The target was a periplasmic or secreted lipoprotein, or possibly just one domain of it, and the binder was a 122-residue nanobody. The site spanned target strands, their neighbouring loops and a helix, mixing basic and polar side chains with a small hydrophobic patch.

Target sequence: MTKVPTLPYTKIVRALQRDGWTIVRQTGSHIRLQKHIGTEVLKLIVPAHRPVKRSTLAHILEQARLSPDRFLELL

Starting nanobody: QVQLVESGGGVVQAGGSLRLSCAASGSGVRLEEMAWYRQAPGNVRRLVAAIDTASGSTNYEDSVRGRFTISRDNAENTVSLQMNSLKPEDTAIYYCNVLFQDLRTGGYEESWGQGTQVTVSS

Folding the sequences together gives this model.
């Protein structure tokens, strides 16, 4: 069972930026991010809502290839 | 998943008009944002216009503001881009984009159309 908290999107985005993600566009209530890993470009979308639901955060971490423990270190 | 069907591209003289249309279909999703992007030769794909499905708020690239209008038909999940006063620099492949929430996972994803060519001759 994944232990991820409910968090405001600003903290989620900051942690992702510390993990090498860059904001590429924000429109409406969504933030698009990218991360370059060698020749691969990963893409991610974070909703700009408060708070971000636990299930949504869990999905974001899966797409970001981040464990919950590593994510918590980046907060 | 969301499938996108684009139409309306073509060749037009400068000063002319075109209307692009994109129909989105998919089950188990909530559409969050619909948008048009374009890519000119040798350039990256860039946002042209976007519309938020809940609020109806729109966002436009500066170079098209006042000339292009994005609109959405909520009942049909169709987004349109009315392009007026077209210029040769508007020549590009135009791509429909949809941002959606997968209602089973709660995750956010996007889908892209295959693109439609718009060519504006001088």
């Amino acid at each position: 069972m994944t232990k991820v908290p409910t968090l405001p999107y600003t903290k989620i985005v900051r942690a992702l930026q510390r993990d090498g993600w860059t904001i590429v566009r924000q429109t409406g209530s969504h933030i698009r991010l990218q991360k370059h890993i060698g020749t691969e470009v990963l893409k991610l979308i974070v909703p700009a809502h408060r708070p971000v639901k636990r299930s949504t955060l869990a999905h974001i971490l899966e797409q970001a290839r981040l464990s919950p423990d590593r994510f918590l270190e980046l907060l | 998943q969301v499938q996108l069907v684009e139409s309306g591209g073509g060749v037009v003289q400068a000063g002319g008009s075109l209307r692009l249309s994109c129909a989105a279909s998919g089950s188990g999703v909530r559409l969050e944002e619909m948008a048009w992007y374009r890519q000119a030769p040798g350039n990256v794909r860039r946002l042209v216009a976007a519309i938020d499905t809940a609020s109806g708020s729109t966002n436009y690239e500066d170079s098209v503001r006042g000339r292009f209008t994005i609109s959405r038909d909520n009942a049909e999940n169709t987004v349109s881009l009315q392009m007026n006063s077209l210029k040769p620099e508007d020549t590009a492949i135009y791509y429909c984009n949809v941002l959606f929430q997968d209602l089973r996972t709660g995750g956010y994803e996007e889908s892209w159309g295959q693109g439609t060519q718009v060519t504006v001759s001088s």

All structures and outcomes here were model predictions, and none was checked by experiment. Numbering ran sequentially along each chain, without an antibody scheme. Each step mutated the best nanobody so far, called the parent, and was compared with it.

## Step 1: position 110

The first mutation was glutamate 110 to glutamine, in CDR3. The glutamate formed a salt bridge with the target's Arg32 and lay against its Ile45. The change was a predicted loss for binding, and the parent stayed. No reliable pose emerged. Glutamine is nearly the same shape but neutral, so the charge probably mattered.

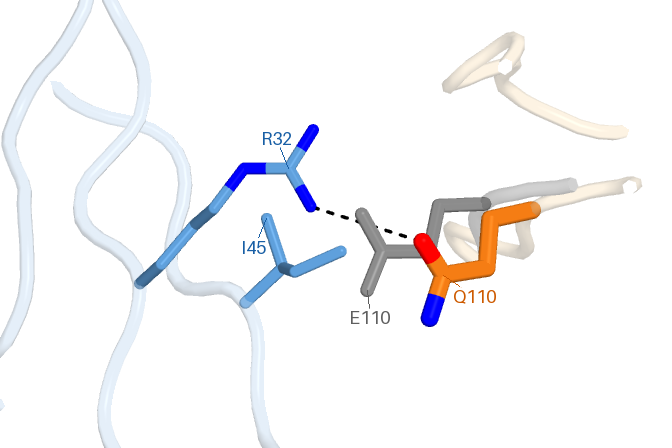
Glutamate 110 to glutamine beside target Arg32 and Ile45, with the old side chain gray, the new one orange and target residues blue. Dashes in these pictures mark polar contacts in a single prediction; the text counts only contacts that most of the models share.

## Step 2: position 106

Glycine 106 to lysine replaced a CDR3 residue whose backbone hydrogen-bonded to the target's Thr56. Predicted affinity stayed about the same, so the parent was retained. Lysine rested against target Ser55, but the backbone bond was gone, perhaps an even trade.

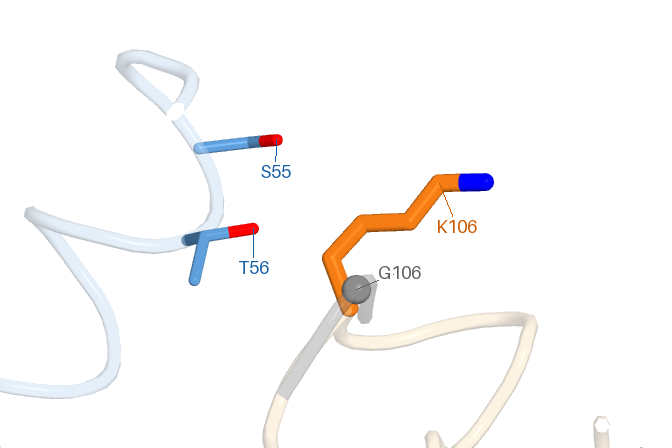
Glycine 106 to lysine, with target Ser55 and Thr56.

## Step 3: positions 32 and 99

This step combined glutamate 32 to serine in CDR1 with leucine 99 to valine in CDR3. Both old residues touched the target's His30, and the leucine also met Ile45. With the pair included, the nanobody was expected to outbind the parent, and it became the new parent. Ser32 hydrogen-bonded to His30, while Val99 kept both of leucine's contacts. Smaller side chains may have fitted better around the histidine, though this step could not divide the credit.

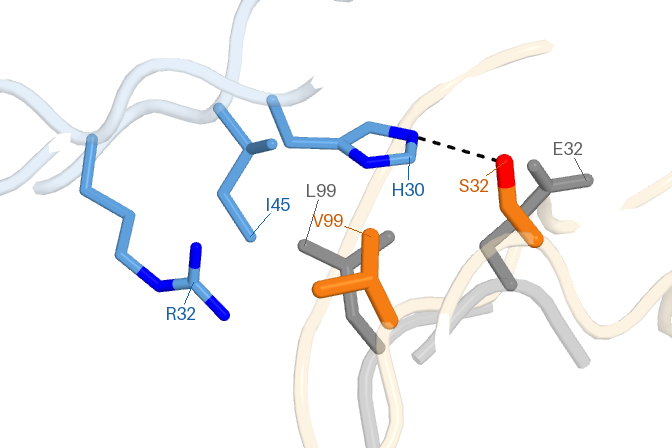
Leucine 99 to valine and glutamate 32 to serine, with target His30, Arg32 and Ile45.

## Step 4: position 107

Next came glycine 107 to glutamine, at a CDR3 position that only grazed the target's His59. This was a loss for computed binding and was dropped. The complex could not be placed with confidence. The loop may have needed glycine's backbone freedom or its small size.

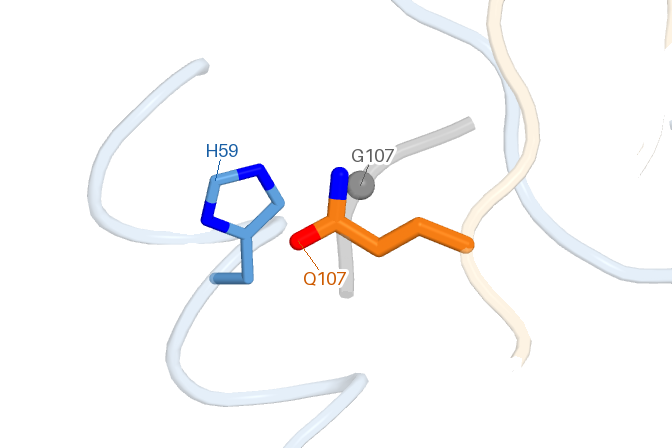
Glycine 107 to glutamine, with target His59.

## Step 5: position 106

Glycine 106 to asparagine was tried in a parent where the glycine just brushed the target's Thr56 and His59. The mutation improved predicted affinity and was carried forward. Asn106 sat against target Ser55 and hydrogen-bonded to it, and also made a backbone bond to Thr56. A short, neutral amide seemed to suit this polar stretch of helix better than the long lysine had.

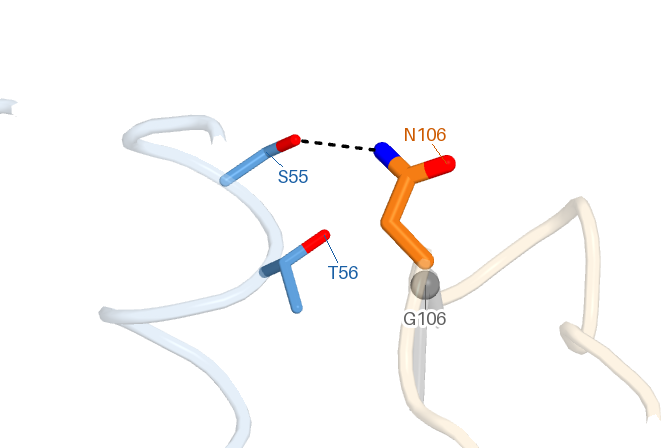
Glycine 106 to asparagine, with target Ser55 and Thr56.

## Step 6: positions 33 and 109

Glutamate 33 to threonine in CDR1 came with glutamate 109 to isoleucine in CDR3. Glu33 lay against the target's Thr27, hydrogen-bonded to it and formed a salt bridge with Arg32, whereas Glu109 hardly reached Ile45. The double mutant was predicted to fall far short of the parent, which stayed. It had no dependable pose. Losing the Glu33 contacts was the likelier cause, although two negative charges went at once.

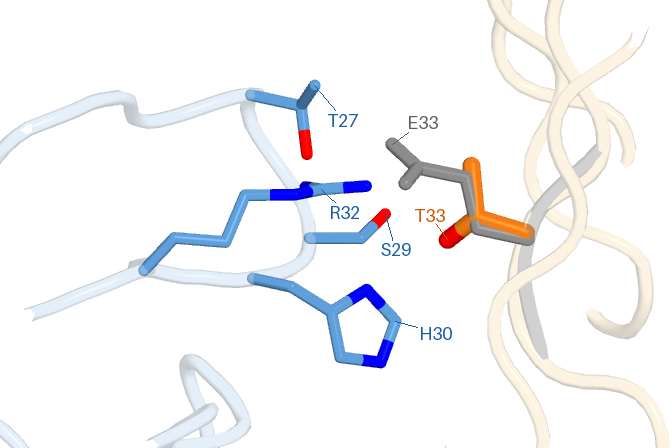
Glutamate 33 to threonine, laid onto the parent's pose, with target Thr27, Ser29, His30 and Arg32.

## Step 7: position 101

Glutamine 101 to glutamate altered a CDR3 residue in marginal contact with the target's Thr56. It was a predicted gain for binding and gave the next parent. Glu101 formed a salt bridge with target Lys53, and the binder's Asn106 now also rested on Thr56. The new charge pair apparently outweighed any repulsion from the binder's Arg30, which had come close to the same lysine.

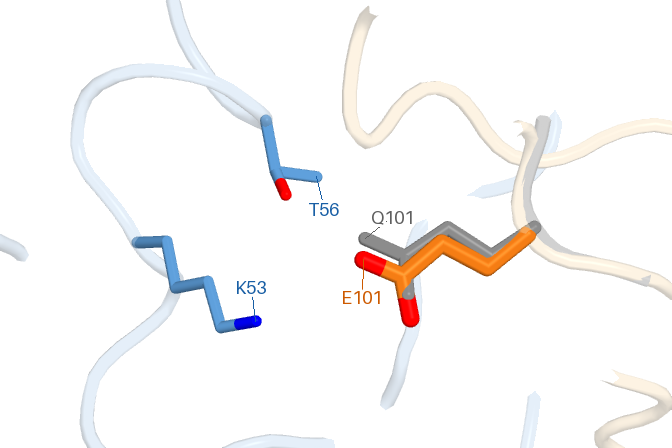
Glutamine 101 to glutamate, with target Lys53 and Thr56.

## Step 8: positions 105 and 108

Two CDR3 mutations came together, threonine 105 to asparagine and tyrosine 108 to threonine. Thr105 leaned on the target's His59, and Tyr108 covered its His30, Ile45, Pro47 and Thr56. The pair sharply weakened modelled affinity and was discarded. Asn105 still met His59, but Thr108 reached only Ile45. The Glu101 salt bridge and Asn106's packing on Thr56 also disappeared. Removing the ring was the main suspect, though the effect of Asn105 was not isolated.

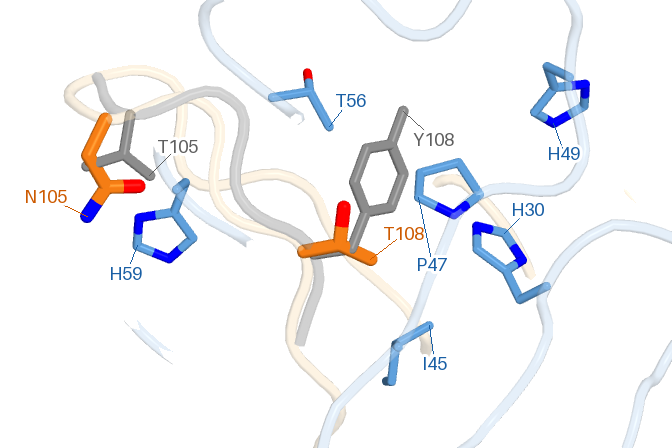
Tyrosine 108 to threonine and threonine 105 to asparagine, with target His30, Ile45, Pro47, His49, Thr56 and His59.

## Step 9: position 108

Tyrosine 108 to histidine changed that same broadly packed residue on its own. The variant was expected to bind far less well, so the parent stood. His108 kept target Ile45 and Pro47 but lost Thr56, and both it and the binder's Glu33 hydrogen-bonded to target His30. A smaller, more polar ring probably covered the patch too poorly for those bonds to compensate.

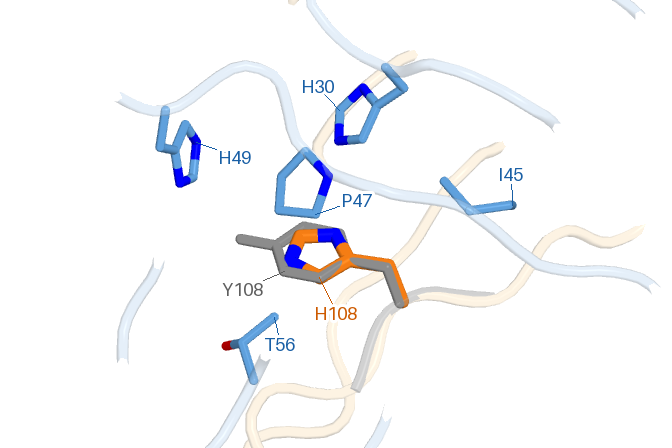
Tyrosine 108 to histidine, with target His30, Ile45, Pro47, His49 and Thr56.

## Step 10: position 52

Aspartate 52 to valine replaced a CDR2 residue that hydrogen-bonded to the target's Ser29. This was a predicted loss for binding and was not kept. Valine, with no polar group on its side chain, scarcely met the serine. The binder's Glu33 also gained a bond to target His30 but lost its salt bridge with Arg32, so the cost may have spread beyond one hydrogen bond.

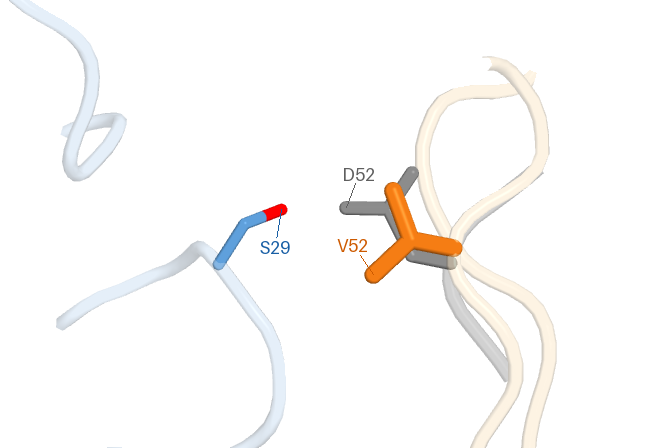
Aspartate 52 to valine, with target Ser29.

## Step 11: position 108

Tyrosine 108 to serine removed the ring lying across the target's His30, Ile45, Pro47 and Thr56. Computed affinity fell steeply, and the parent remained. Ser108 touched only Ile45. Although the binder's Asp52 now packed against target Ser29, Glu101 lost Lys53 and Thr105 lost His59. This suggested that the tyrosine also helped hold the rest of CDR3 in place.

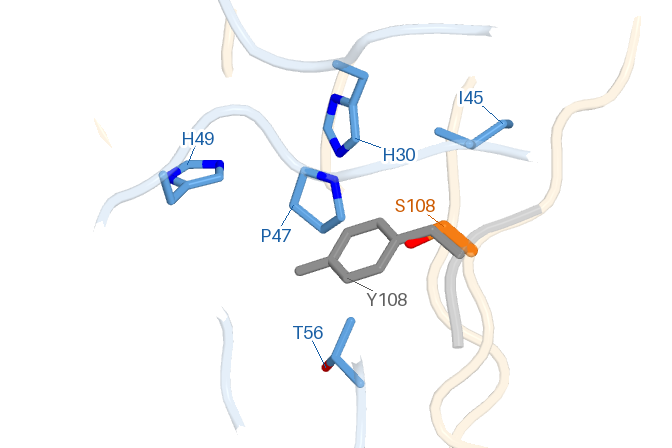
Tyrosine 108 to serine, with target His30, Ile45, Pro47, His49 and Thr56.

## Step 12: position 107

Glycine 107 to tryptophan put a large ring where there had been only light contact with the target's His59. With it, the nanobody was predicted to underperform the parent badly, and it was set aside. Trp107 did pack against target Thr56 and His59, and the binder's Asn106 gained a bond to Lys53. Farther off, its Glu33 lost the bond to Thr27 and paired with Arg25, which Tyr37 no longer packed against. These contacts did not explain so large a drop, but both replacements fitted a preference for glycine.

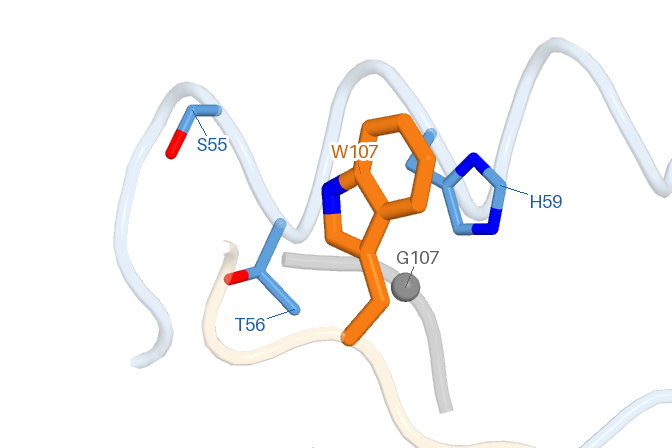
Glycine 107 to tryptophan, with target Ser55, Thr56 and His59.

## Step 13: position 59

Asparagine 59 to leucine changed a CDR2 residue with no lasting target contact. It was a loss for modelled binding, leaving the parent in place. Leu59 and the framework's Leu47 both settled against target Thr27, and the binder's Glu33 gained a bond to His30. The added contacts offered no clear reason for the decline.

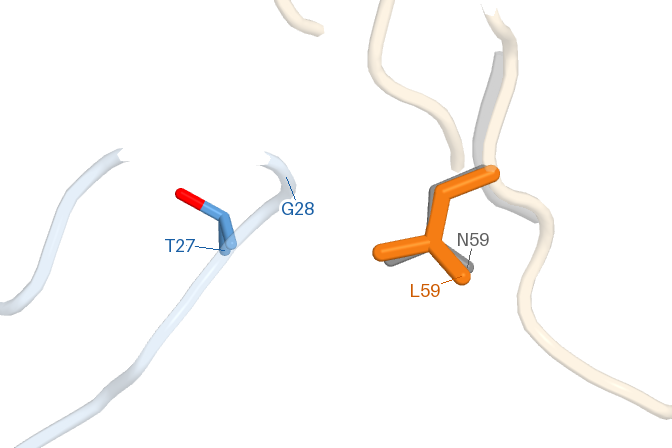
Asparagine 59 to leucine, with target Thr27 and Gly28.

## Step 14: positions 32 and 106

Serine 32 to glutamate and asparagine 106 to glycine restored two starting residues. The serine hydrogen-bonded to the target's His30, and the asparagine engaged Ser55 and Thr56. Together they weakened predicted affinity and were not adopted. Glu32 merely rested on His30, which the binder's Glu33 now bonded to. Gly106 kept only the backbone bond to Thr56, and Thr105 left target His59. A looser hold on the helix probably contributed, consistent with step 5.

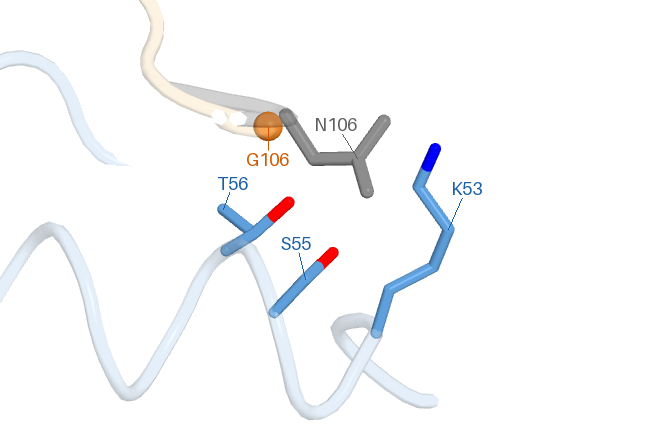
Asparagine 106 to glycine, with target Lys53, Ser55 and Thr56.

## Step 15: position 33

Glutamate 33 to tyrosine altered the residue linking the target's Thr27 and Arg32. This variant was expected to trail the parent by a wide margin and was dropped. As in step 6, no trustworthy pose was found. Neither threonine nor tyrosine can form a salt bridge, which pointed to a need for the carboxylate.

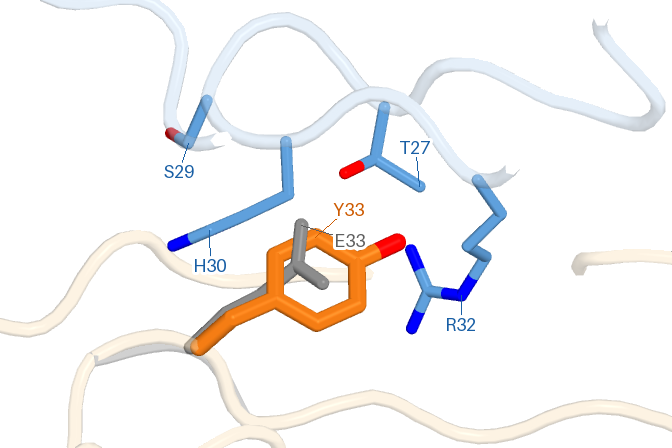
Glutamate 33 to tyrosine, laid onto the parent's pose, with target Thr27, Ser29, His30 and Arg32.

## Step 16: positions 99 and 106

Valine 99 to leucine accompanied asparagine 106 to glycine. The valine sat on the target's His30 and Ile45, and the asparagine on Ser55 and Thr56. The pair was a large predicted loss for binding, so the parent stayed. Leu99 kept the same partners, while Gly106 retained just the backbone bond. The binder's Glu110 lost contact with Ile45, and its Glu33 and Leu47 met target Arg25 as Tyr37's packing there vanished. Since step 14 shared Gly106 and suffered less, the bulkier leucine may have crowded the interface.

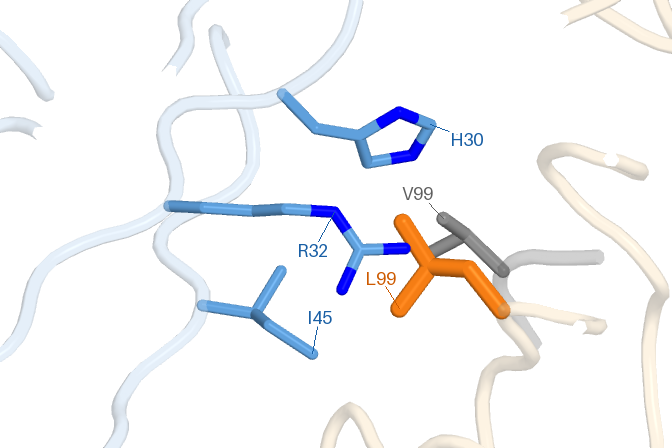
Valine 99 to leucine, with target His30, Arg32 and Ile45.

## Step 17: positions 101 and 108

Glutamate 101 to alanine was paired with tyrosine 108 to alanine. The former residue bridged to the target's Lys53, and the latter spanned the patch around Ile45 and Pro47. Modelled affinity weakened greatly, and neither mutation was kept. The pose was too uncertain to read. Both losses plausibly counted, given the single mutations at these positions.

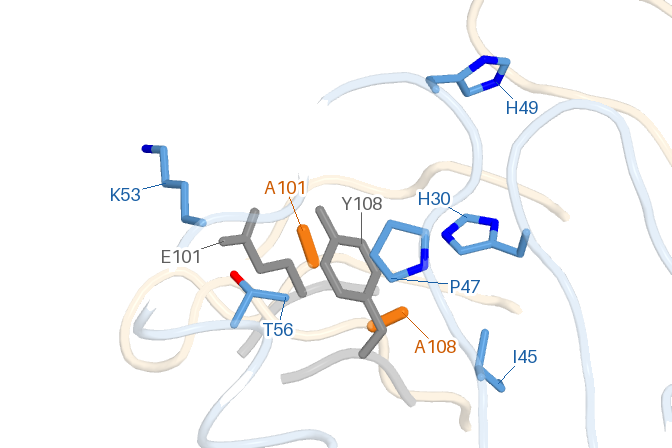
Tyrosine 108 to alanine and glutamate 101 to alanine, with target His30, Ile45, Pro47, His49, Lys53 and Thr56.

## Step 18: positions 32 and 106

Serine 32 to glutamate came with asparagine 106 to lysine, replacing residues bonded to the target's His30 and to its Ser55 and Thr56. With both included, the nanobody was predicted to bind much more weakly, and the parent was retained. Glu32 only packed on His30, and the binder's Thr105 lost His59 while Leu47 gained Thr27. Lys106 touched Ser55 and kept the backbone bond, but sat near target Lys53. That repulsion, not seen in step 2, could explain why this fared worse than step 14, which differed only in having glycine here.

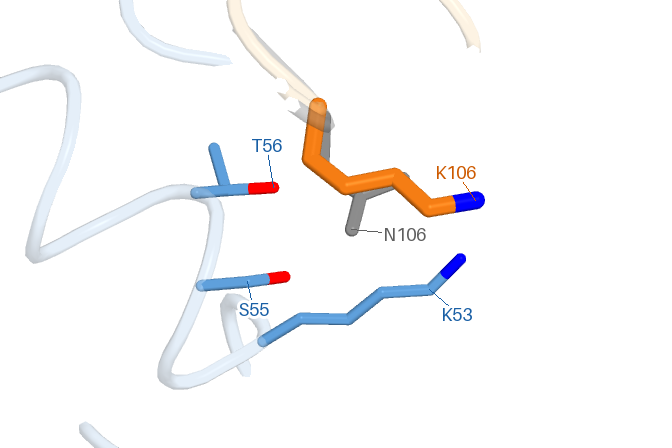
Asparagine 106 to lysine, with target Lys53, Ser55 and Thr56.

## The final design

The best design came from step 7 and carried Ser32, Val99, Glu101 and Asn106. It was predicted to bind far better than the starting nanobody, with a moderately confident interface.

Final nanobody: QVQLVESGGGVVQAGGSLRLSCAASGSGVRLSEMAWYRQAPGNVRRLVAAIDTASGSTNYEDSVRGRFTISRDNAENTVSLQMNSLKPEDTAIYYCNVVFEDLRTNGYEESWGQGTQVTVSS

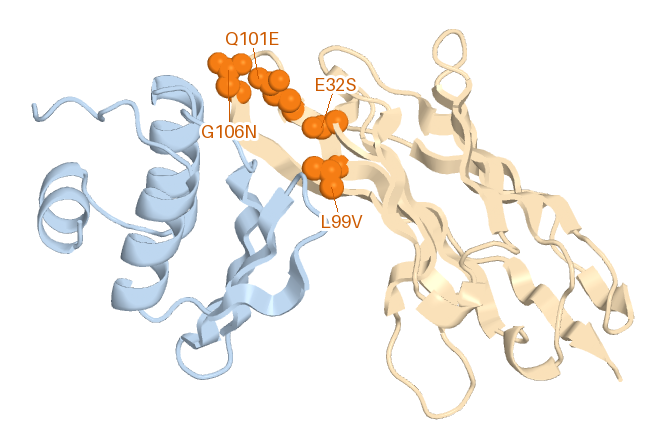
The whole final complex, with the target pale blue, the binder pale orange and side chains that differ from the start as orange spheres.

The predictions favored acidic binder residues opposite the target's basic ones: Glu33 against Arg32, Glu110 against Arg25 and Arg32, and Glu101 against Lys53. They also strongly favored a large aromatic side chain at 108, where tyrosine covered target His30, Ile45, Pro47 and Thr56. Beside it, compact Val99 and Ser32 suited His30, though they were only shown to help as a pair.

Short polar side chains were preferred at the edges, with the binder's Asp52 facing target Ser29 and Asn106 facing Ser55 and Thr56. Its Tyr37, Asn97 and Thr105 also made contacts but were never varied alone. The models argued against removing the interface acids, shrinking Tyr108, replacing Gly107 or placing another positive charge near target Lys53. Extra hydrophobic contact from binder positions 59 and 107 lowered predicted affinity, so touching more of the target was not enough.